Client: The target is a GyrI-like domain-containing protein from Clostridium: MYNKSEKKKEWVTNPFSITGQIQLKKVEEFQVVYIRHTGNYTSLAKEYARLMENLFRAAAKQKLLKADENQVLAMYHDNPEFGKEEQFRTSLCITVPKSCTAKEDGILGVMTIEGGLYNFRFFS

The starting nanobody, numbered sequentially along its chain, is: QVQLQQSGGGLVQAGGSLRLSCAASGRTSDLLLYGWFRQAPGKEREFVGGINKIGNFPTYADSVRGRFTISRDDAKATVYLQMNSLKPEDTAVYYCATGTEFKGLDSEGSYDIWGQGTQVTVSS

Structure prediction before any mutation:
């Protein structure tokens, strides 16, 4: 039987705070809906409010927003030590409640996050 | 059925500060967002700022960005508008609002329930 080594991923609940605490959490498989931004992190910071509005509006259209069941996450897909900053990919995500079904549309992507042990960076 | 009770308005000199409060009561668990709007005499009501309950994500109108801050106290079901560096053009009746359907933080269509209004007067 093949033993999985646990892969640590960093999830950011507020990507523009430097004071966040890291908590190690074991999570079951879950889905997110997302909007992807391509560009350096300065441009992401400038567009963040607009991208988040679009993300929430699109998620609301699919009836995915359940006040106490969603979390907002960011996923950083590129190693900042390599490649061109203008090509960095960031996914701004809302978790999909188990009672909901998400669909890709012209605005939202859908991805499944495998279960495992993750580092979560939480910002106040 | 949700009700909003506003407080904290008044008269202040230019450069001063005020904090507005908006307390929600009733069935608040389904609320998705809070908004602050203002209406000066003879003008249309305009968006000041709003906060998404999911992910605690705020957005502000350009005219107040950097001077006004929205915060929430979940235990009290209360949202606050901290207004700093006040200018005479900030004089208006301020309204808080909330809703259960997200159509955009700056969209009046997101807001089904409105507070009674609070006068803010900024003297020169």
């Amino acid at each position: 039987m093949y033993n999985k080594s646990e892969k640590k991923k960093e999830w950011v609940t507020n990507p523009f705070s430097i004071t966040g605490q890291i908590q190690l959490k074991k999570v079951e498989e879950f889905q997110v809906v997302y909007i992807r931004h391509t560009g350096n992190y300065t441009s992401l910071a400038k567009e963040y409010a607009r991208l988040m509005e679009n993300l929430f509006r699109a998620a609301a259209k699919q009836k995915l927003l359940k006040a106490d069941e969603n979390q907002v996450l960011a996923m950083y897909h590129d190693n900042p030590e390599f490649g061109k900053e203008e090509q960095f990919r960031t996914s701004l995500c809302i978790t999909v409640p188990k009672s909901c079904t998400a669909k890709e549309d012209g605005i939202l992507g859908v991805m499944t996050i495998e279960g495992g042990l993750y580092n979560f960076r939480f910002f106040s | 059925q949700v009700q909003l009770q506003q407080s904290g308005g008044g008269l202040v000199q230019a450069g001063g500060s005020l904090r507005l409060s908006c307390a929600a009561s009733g069935r608040t668990s389904d609320l998705l967002l809070y908004g602050w709007f203002r209406q000066a005499p003879g003008k249309e009501r305009e968006f000041v700022g709003g906060i998404n309950k999911i992910g605690n994500f705020p957005t502000y109108a350009d005219s107040v960005r950097g001077r006004f801050t929205i915060s929430r106290d979940d235990a009290k079901a209360t949202v606050y508008l901290q207004m700093n560096s006040l200018k005479p053009e900030d004089t208006a009746v301020y309204y808080c609002a909330t809703g259960t359907e997200f159509k955009g933080l700056d969209s009046e269509g997101s807001y089904d329930i409105w507070g009674q209004g609070t006068q803010v007067t900024v003297s020169s």

Consultant: All structures and binding changes here come from computational prediction, not measurement.

Client: The first step is G55D+F102R. Binder G55, in CDR2, grazes target V72, while F102, in CDR3, rests against target F56, R57, A60 and L65. Is this predicted to improve on the starting design?

Consultant: No, it is a large step backward, with no reliable binding pose. Arginine may suit that largely hydrophobic patch poorly, especially beside target R57, but G55D could also be responsible. Neither is kept.

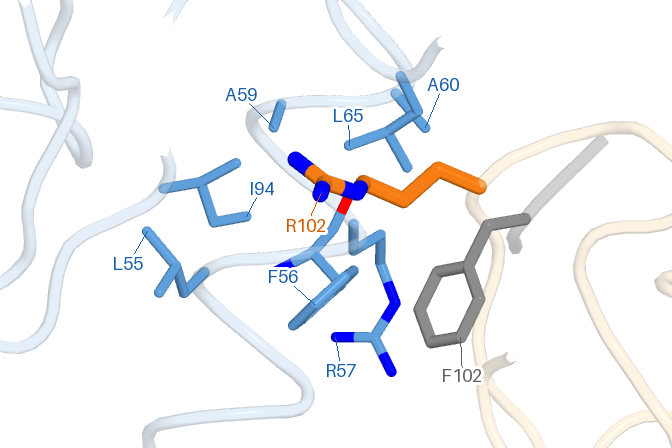
F102R laid onto the earlier pose, with the old side chain gray, the new one orange and target residues, including F56, R57, A60 and L65, blue. Here and below, any dashes link polar atoms that lie close in one sampled model; the description keeps to bonds found in a majority of the models.

Client: Binder N52, in CDR2, touches target F56, and F102 covers that same patch. What does N52S+F102Y do to binding?

Consultant: It greatly strengthens predicted binding, making this the best design so far. S52 still touches F56. Y102 keeps most of the ring's contacts and adds a hydrogen bond to target E53, while binder F57 shifts from target Y48 toward E53 and F56. The added hydroxyl plausibly helps, but the two substitutions share the credit.

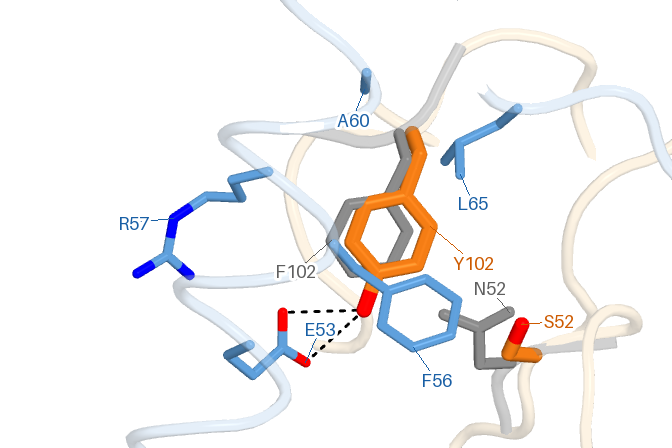
N52S+F102Y beside target E53, F56, R57, A60 and L65.

Client: Binder S52 touches target F56, and nearby I54 nestles against target F56, L65, A67 and N70. Does S52L+I54V give better affinity?

Consultant: No, poorer predicted affinity. L52 still meets F56, but the shorter V54 misses L65 and A67, and binder F57 and L105 lose contact with target E53. Either substitution might disturb the fit.

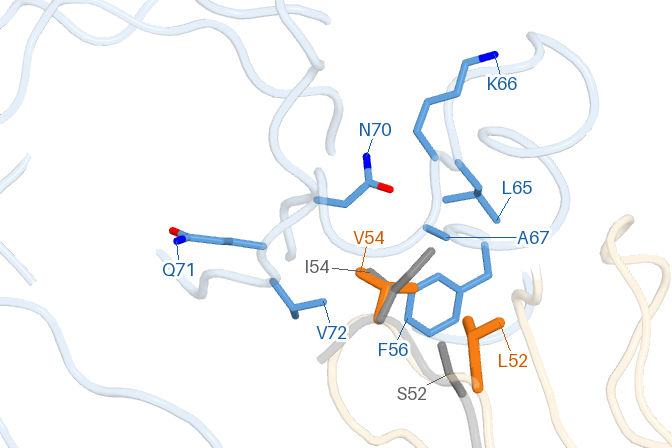
S52L+I54V near target F56, L65, A67 and N70.

Client: Is binding impaired by I54V+F57W? I54 has the contacts just described, and binder F57, also in CDR2, lies along target A49, M52, E53 and F56.

Consultant: Yes, it is predicted to be impaired. V54 again misses L65 and A67, W57 loses F56, and binder L105 lets go of E53. Valine may be too short, tryptophan too bulky, or both.

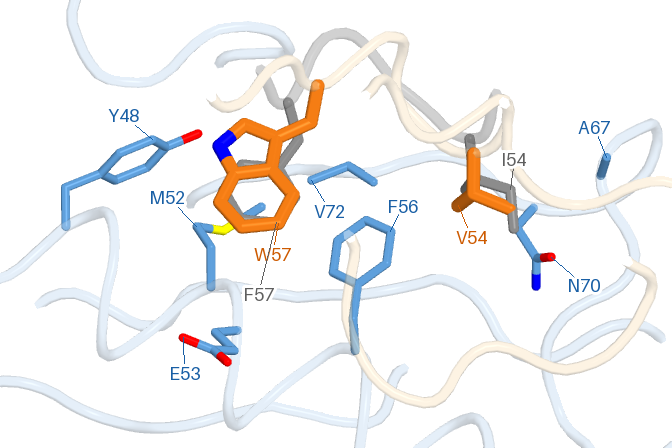
I54V+F57W with target M52, E53, F56, A67 and N70.

Client: Binder S52 touches target F56, and K103, in CDR3, only brushes target R57. Does S52L+K103D gain or lose affinity?

Consultant: It loses predicted affinity. D103 forms a salt bridge and a backbone hydrogen bond with R57, but binder I54 slips off target A67, and binder F57 and L105 pack less against E53. The new charge pair apparently cannot offset those losses.

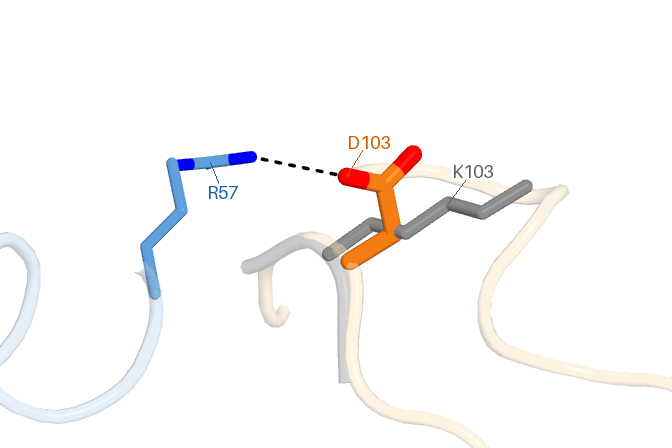
K103D beside target R57.

Client: Is S52L alone, at that contact with target F56, harmful or helpful?

Consultant: Harmful, the model suggests. Leucine still touches F56, but binder I54 loses target A67, and L105 loses its packing and backbone hydrogen bond with target E53. The larger side chain probably nudges the loops out of place, which could account for both earlier losses involving S52L.

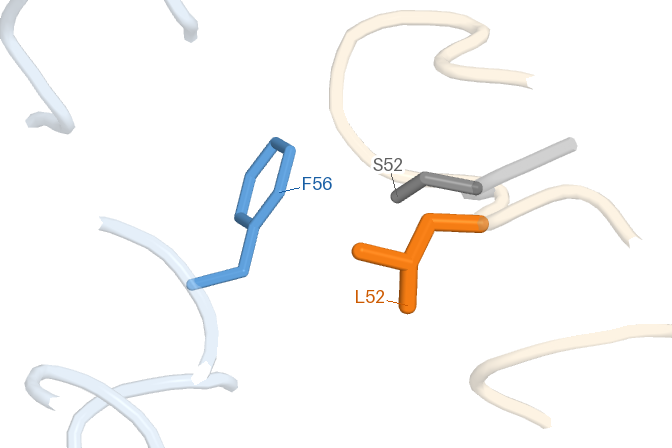
S52L next to target F56.

Client: Binder S29, in CDR1, skims target A67 and D68, while F57 lies along target A49, M52, E53 and F56. Is S29L+F57I predicted to improve on the best design so far?

Consultant: No, it is a step backward. L29 remains peripheral. I57 keeps M52 and F56 and reaches V72, but gives up A49 and E53. A flat ring may cover this helix better than a branched chain, though F57I is not tested alone.

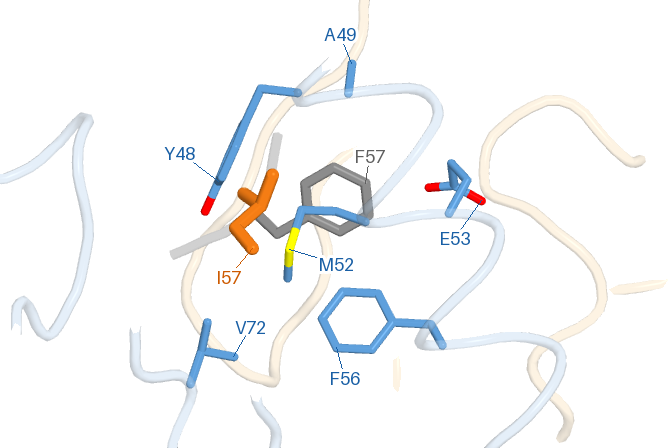
F57I among target A49, M52, E53, F56 and V72.

Client: Binder Y102 hydrogen-bonds to target E53 and leans on F56, R57 and L65, while G104 grazes target E53 and R57. What does Y102V+G104H do?

Consultant: It sharply weakens predicted binding, leaving no trustworthy pose. Valine lacks the ring and hydroxyl, and histidine may crowd a spot suited to glycine. Their effects cannot be separated.

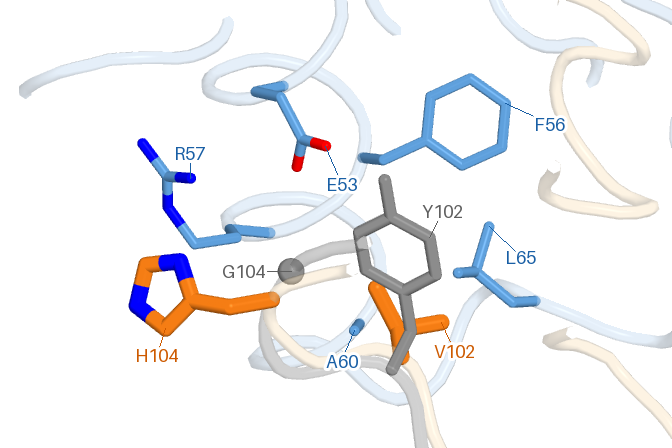
Y102V+G104H laid onto the earlier pose, near target E53, F56, R57 and L65.

Client: Binder P58, in CDR2, makes no lasting contact with the target. Does P58K give better affinity?

Consultant: Yes, better predicted affinity, and it becomes the best design so far. The contacts do not explain why: K58 also stays clear of the target, binder I54 loses A67, and binder D106 approaches the like-charged target E53. Removing proline may relax the loop.

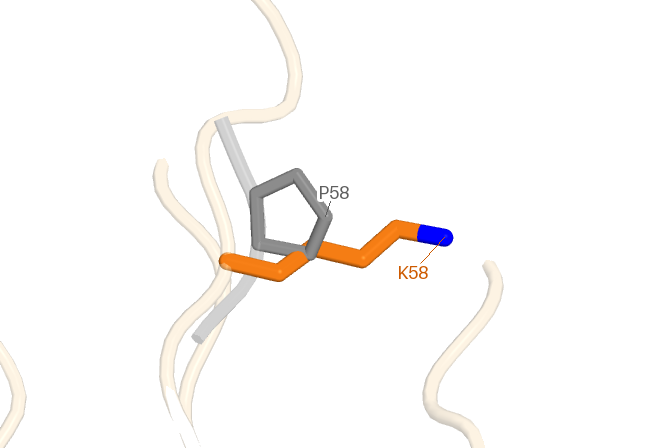
P58K, with no target residue close enough to draw.

Client: Binder K53 lightly touches target D68, while L105, in CDR3, sits against target E53 and hydrogen-bonds to it through the backbone. Is binding impaired by K53R+L105Q?

Consultant: Not at all; predicted binding is enhanced, and both are carried forward. R53 forms a salt bridge with D68, Q105 keeps both interactions with E53, and binder I54 regains A67. Polar glutamine may suit an acidic neighbor better than leucine does, but either substitution could be responsible.

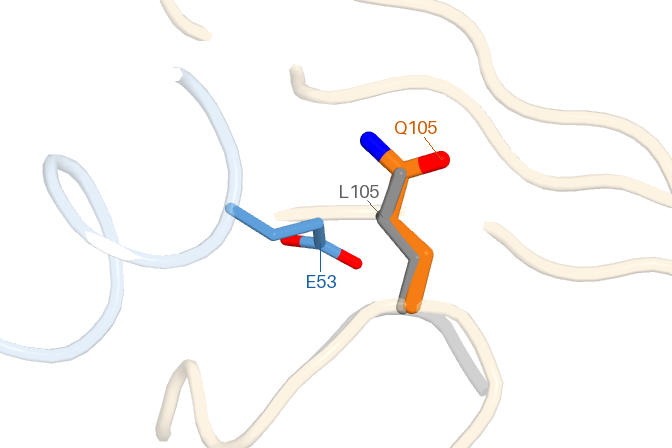
L105Q beside target E53.

Client: Binder I54 touches target F56, L65, A67 and N70. Does I54Y gain or lose affinity?

Consultant: It loses a great deal of predicted affinity. Y54 keeps those contacts, adds target K66 and hydrogen-bonds to the backbone of A67, so the contacts alone do not explain the drop. The ring may be too large to sit comfortably against this loop.

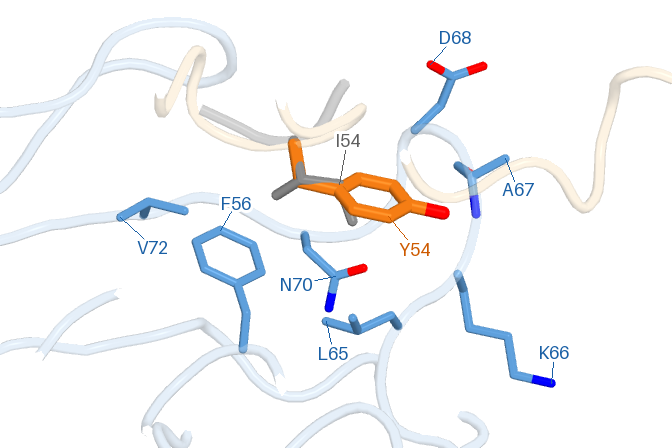
I54Y with target F56, L65, K66, A67 and N70.

Client: Is Y102L harmful or helpful? Binder Y102 still hydrogen-bonds to target E53 and rests on F56, R57 and L65.

Consultant: Very harmful, by prediction, and no dependable pose emerges. As the only substitution, it suggests that hydrophobicity is not enough here. Phenylalanine supports a pose in the starting design, so the aromatic ring probably matters.

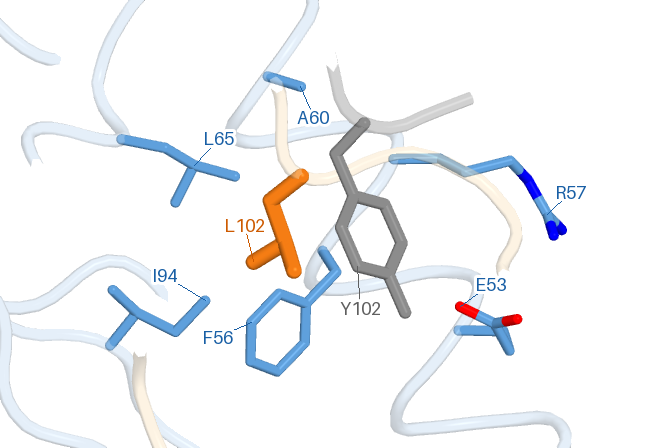
Y102L laid onto the earlier pose, beside target E53, F56, R57 and L65.

Client: Binder D30, in CDR1, has no persistent target contact. Is D30S predicted to be an improvement?

Consultant: No, it is roughly equal and is not kept. S30 also stays off the target, so this charge seems to matter little.

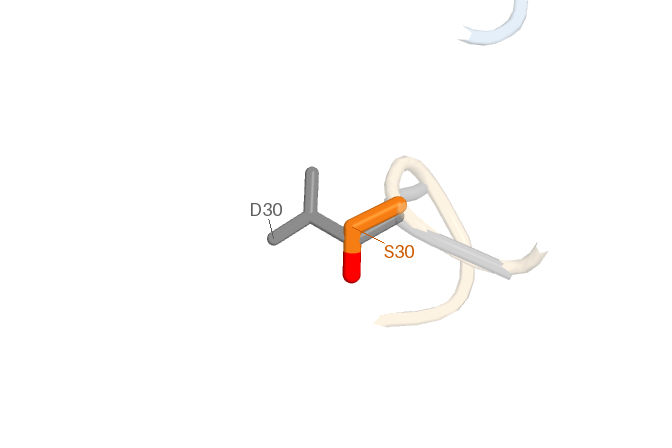
D30S, with no target residue near enough to show.

Client: Binder F57 now spans target Y48, A49, M52, E53 and F56, and Y102 holds E53, F56, R57 and L65. What does F57W+Y102Q do?

Consultant: It greatly weakens predicted binding, and the model finds no convincing pose. Glutamine can hydrogen-bond but offers no ring, which fits the other losses at 102. Tryptophan may add to the damage.

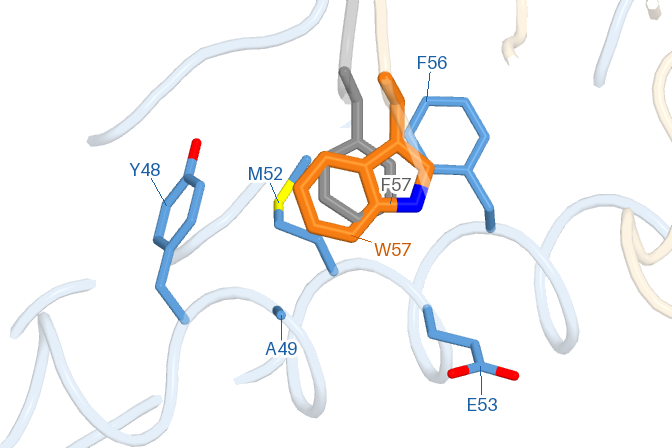
F57W near target Y48, A49, M52, E53 and F56.

Client: Binder S29 skims target A67 and D68, and D106 sits near the similarly negative target E53. Does S29N+D106G give better affinity?

Consultant: No, about equal predicted affinity, so neither is kept. N29 grazes A67, and G106 just reaches E53. The repulsion is presumably mild, unless the substitutions offset each other.

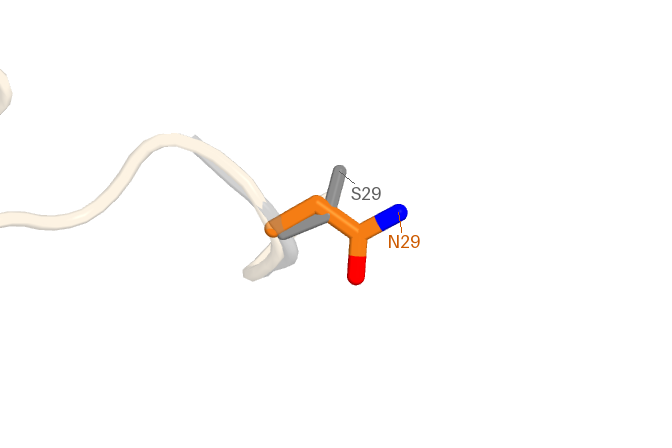
S29N, with no target residue within drawing range.

Client: Binder R53 makes a salt bridge with target D68. Is binding impaired by R53V?

Consultant: No, predicted binding is preserved, though with no gain R53 stays. V53 merely brushes target A67, so the salt bridge appears dispensable. This hints that L105Q matters more in the earlier pair, without proving it.

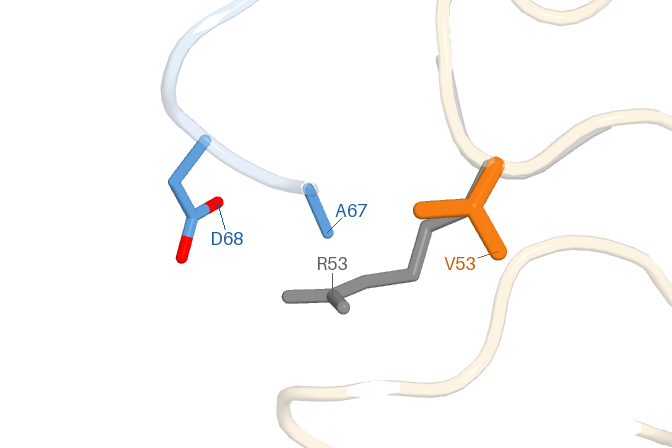
R53V beside target A67 and D68.

Client: Binder F57 covers target Y48, A49, M52, E53 and F56. Does F57K gain or lose affinity?

Consultant: It loses predicted affinity. K57 keeps M52 and F56 and forms a salt bridge with E53, but abandons Y48 and A49. Binder I54 also loses A67, and Q105 no longer packs against E53. Broad ring contact seems worth more here than a charge pair.

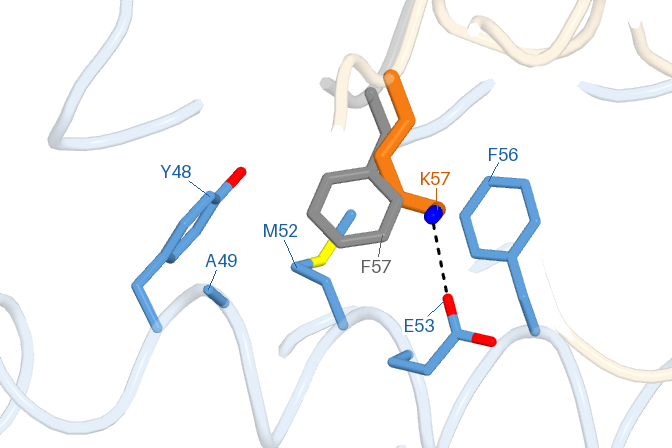
F57K with target Y48, A49, M52, E53 and F56.

Client: Which design is best overall?

Consultant: The one carrying N52S+K53R+P58K+F102Y+L105Q, which has a confidently modelled interface and is predicted to bind far better than the start. Its sequence is: QVQLQQSGGGLVQAGGSLRLSCAASGRTSDLLLYGWFRQAPGKEREFVGGISRIGNFKTYADSVRGRFTISRDDAKATVYLQMNSLKPEDTAVYYCATGTEYKGQDSEGSYDIWGQGTQVTVSS

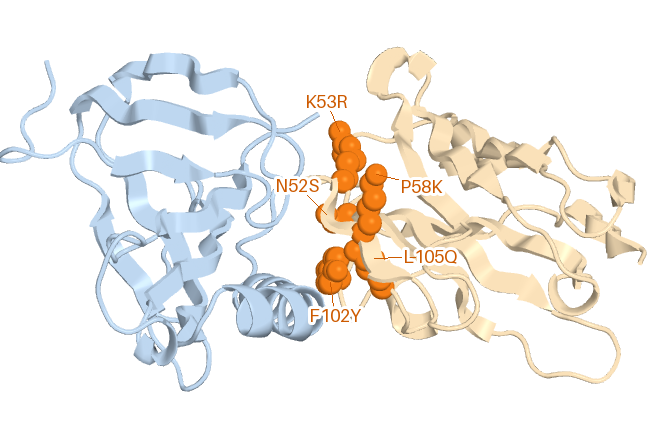
The whole final complex, with the target pale blue, the binder pale orange and side chains differing from the start as orange spheres.

Client: What does this target want from a binder?

Consultant: The predictions favor close coverage of the target helix around M52, E53, F56 and R57, and of the loop from L65 to N70. On the binder, they favor tyrosine at 102, whose ring covers target F56 and L65 while it hydrogen-bonds to E53; phenylalanine at 57, lying along the helix; isoleucine at 54, between helix and loop; and a small residue such as serine at 52. Binder Q105 adds a backbone hydrogen bond to target E53, and lysine is preferred to proline at 58, apparently indirectly. Binder positions 30 and 53 look tolerant.

The predictions disfavor losing the ring at 102, tyrosine at 54, leucine at 52 and lysine at 57. Valine at 54 and tryptophan or isoleucine at 57 also fare poorly, though only in pairs. Added salt bridges and hydrogen bonds do not appear to make up for a poorer fit.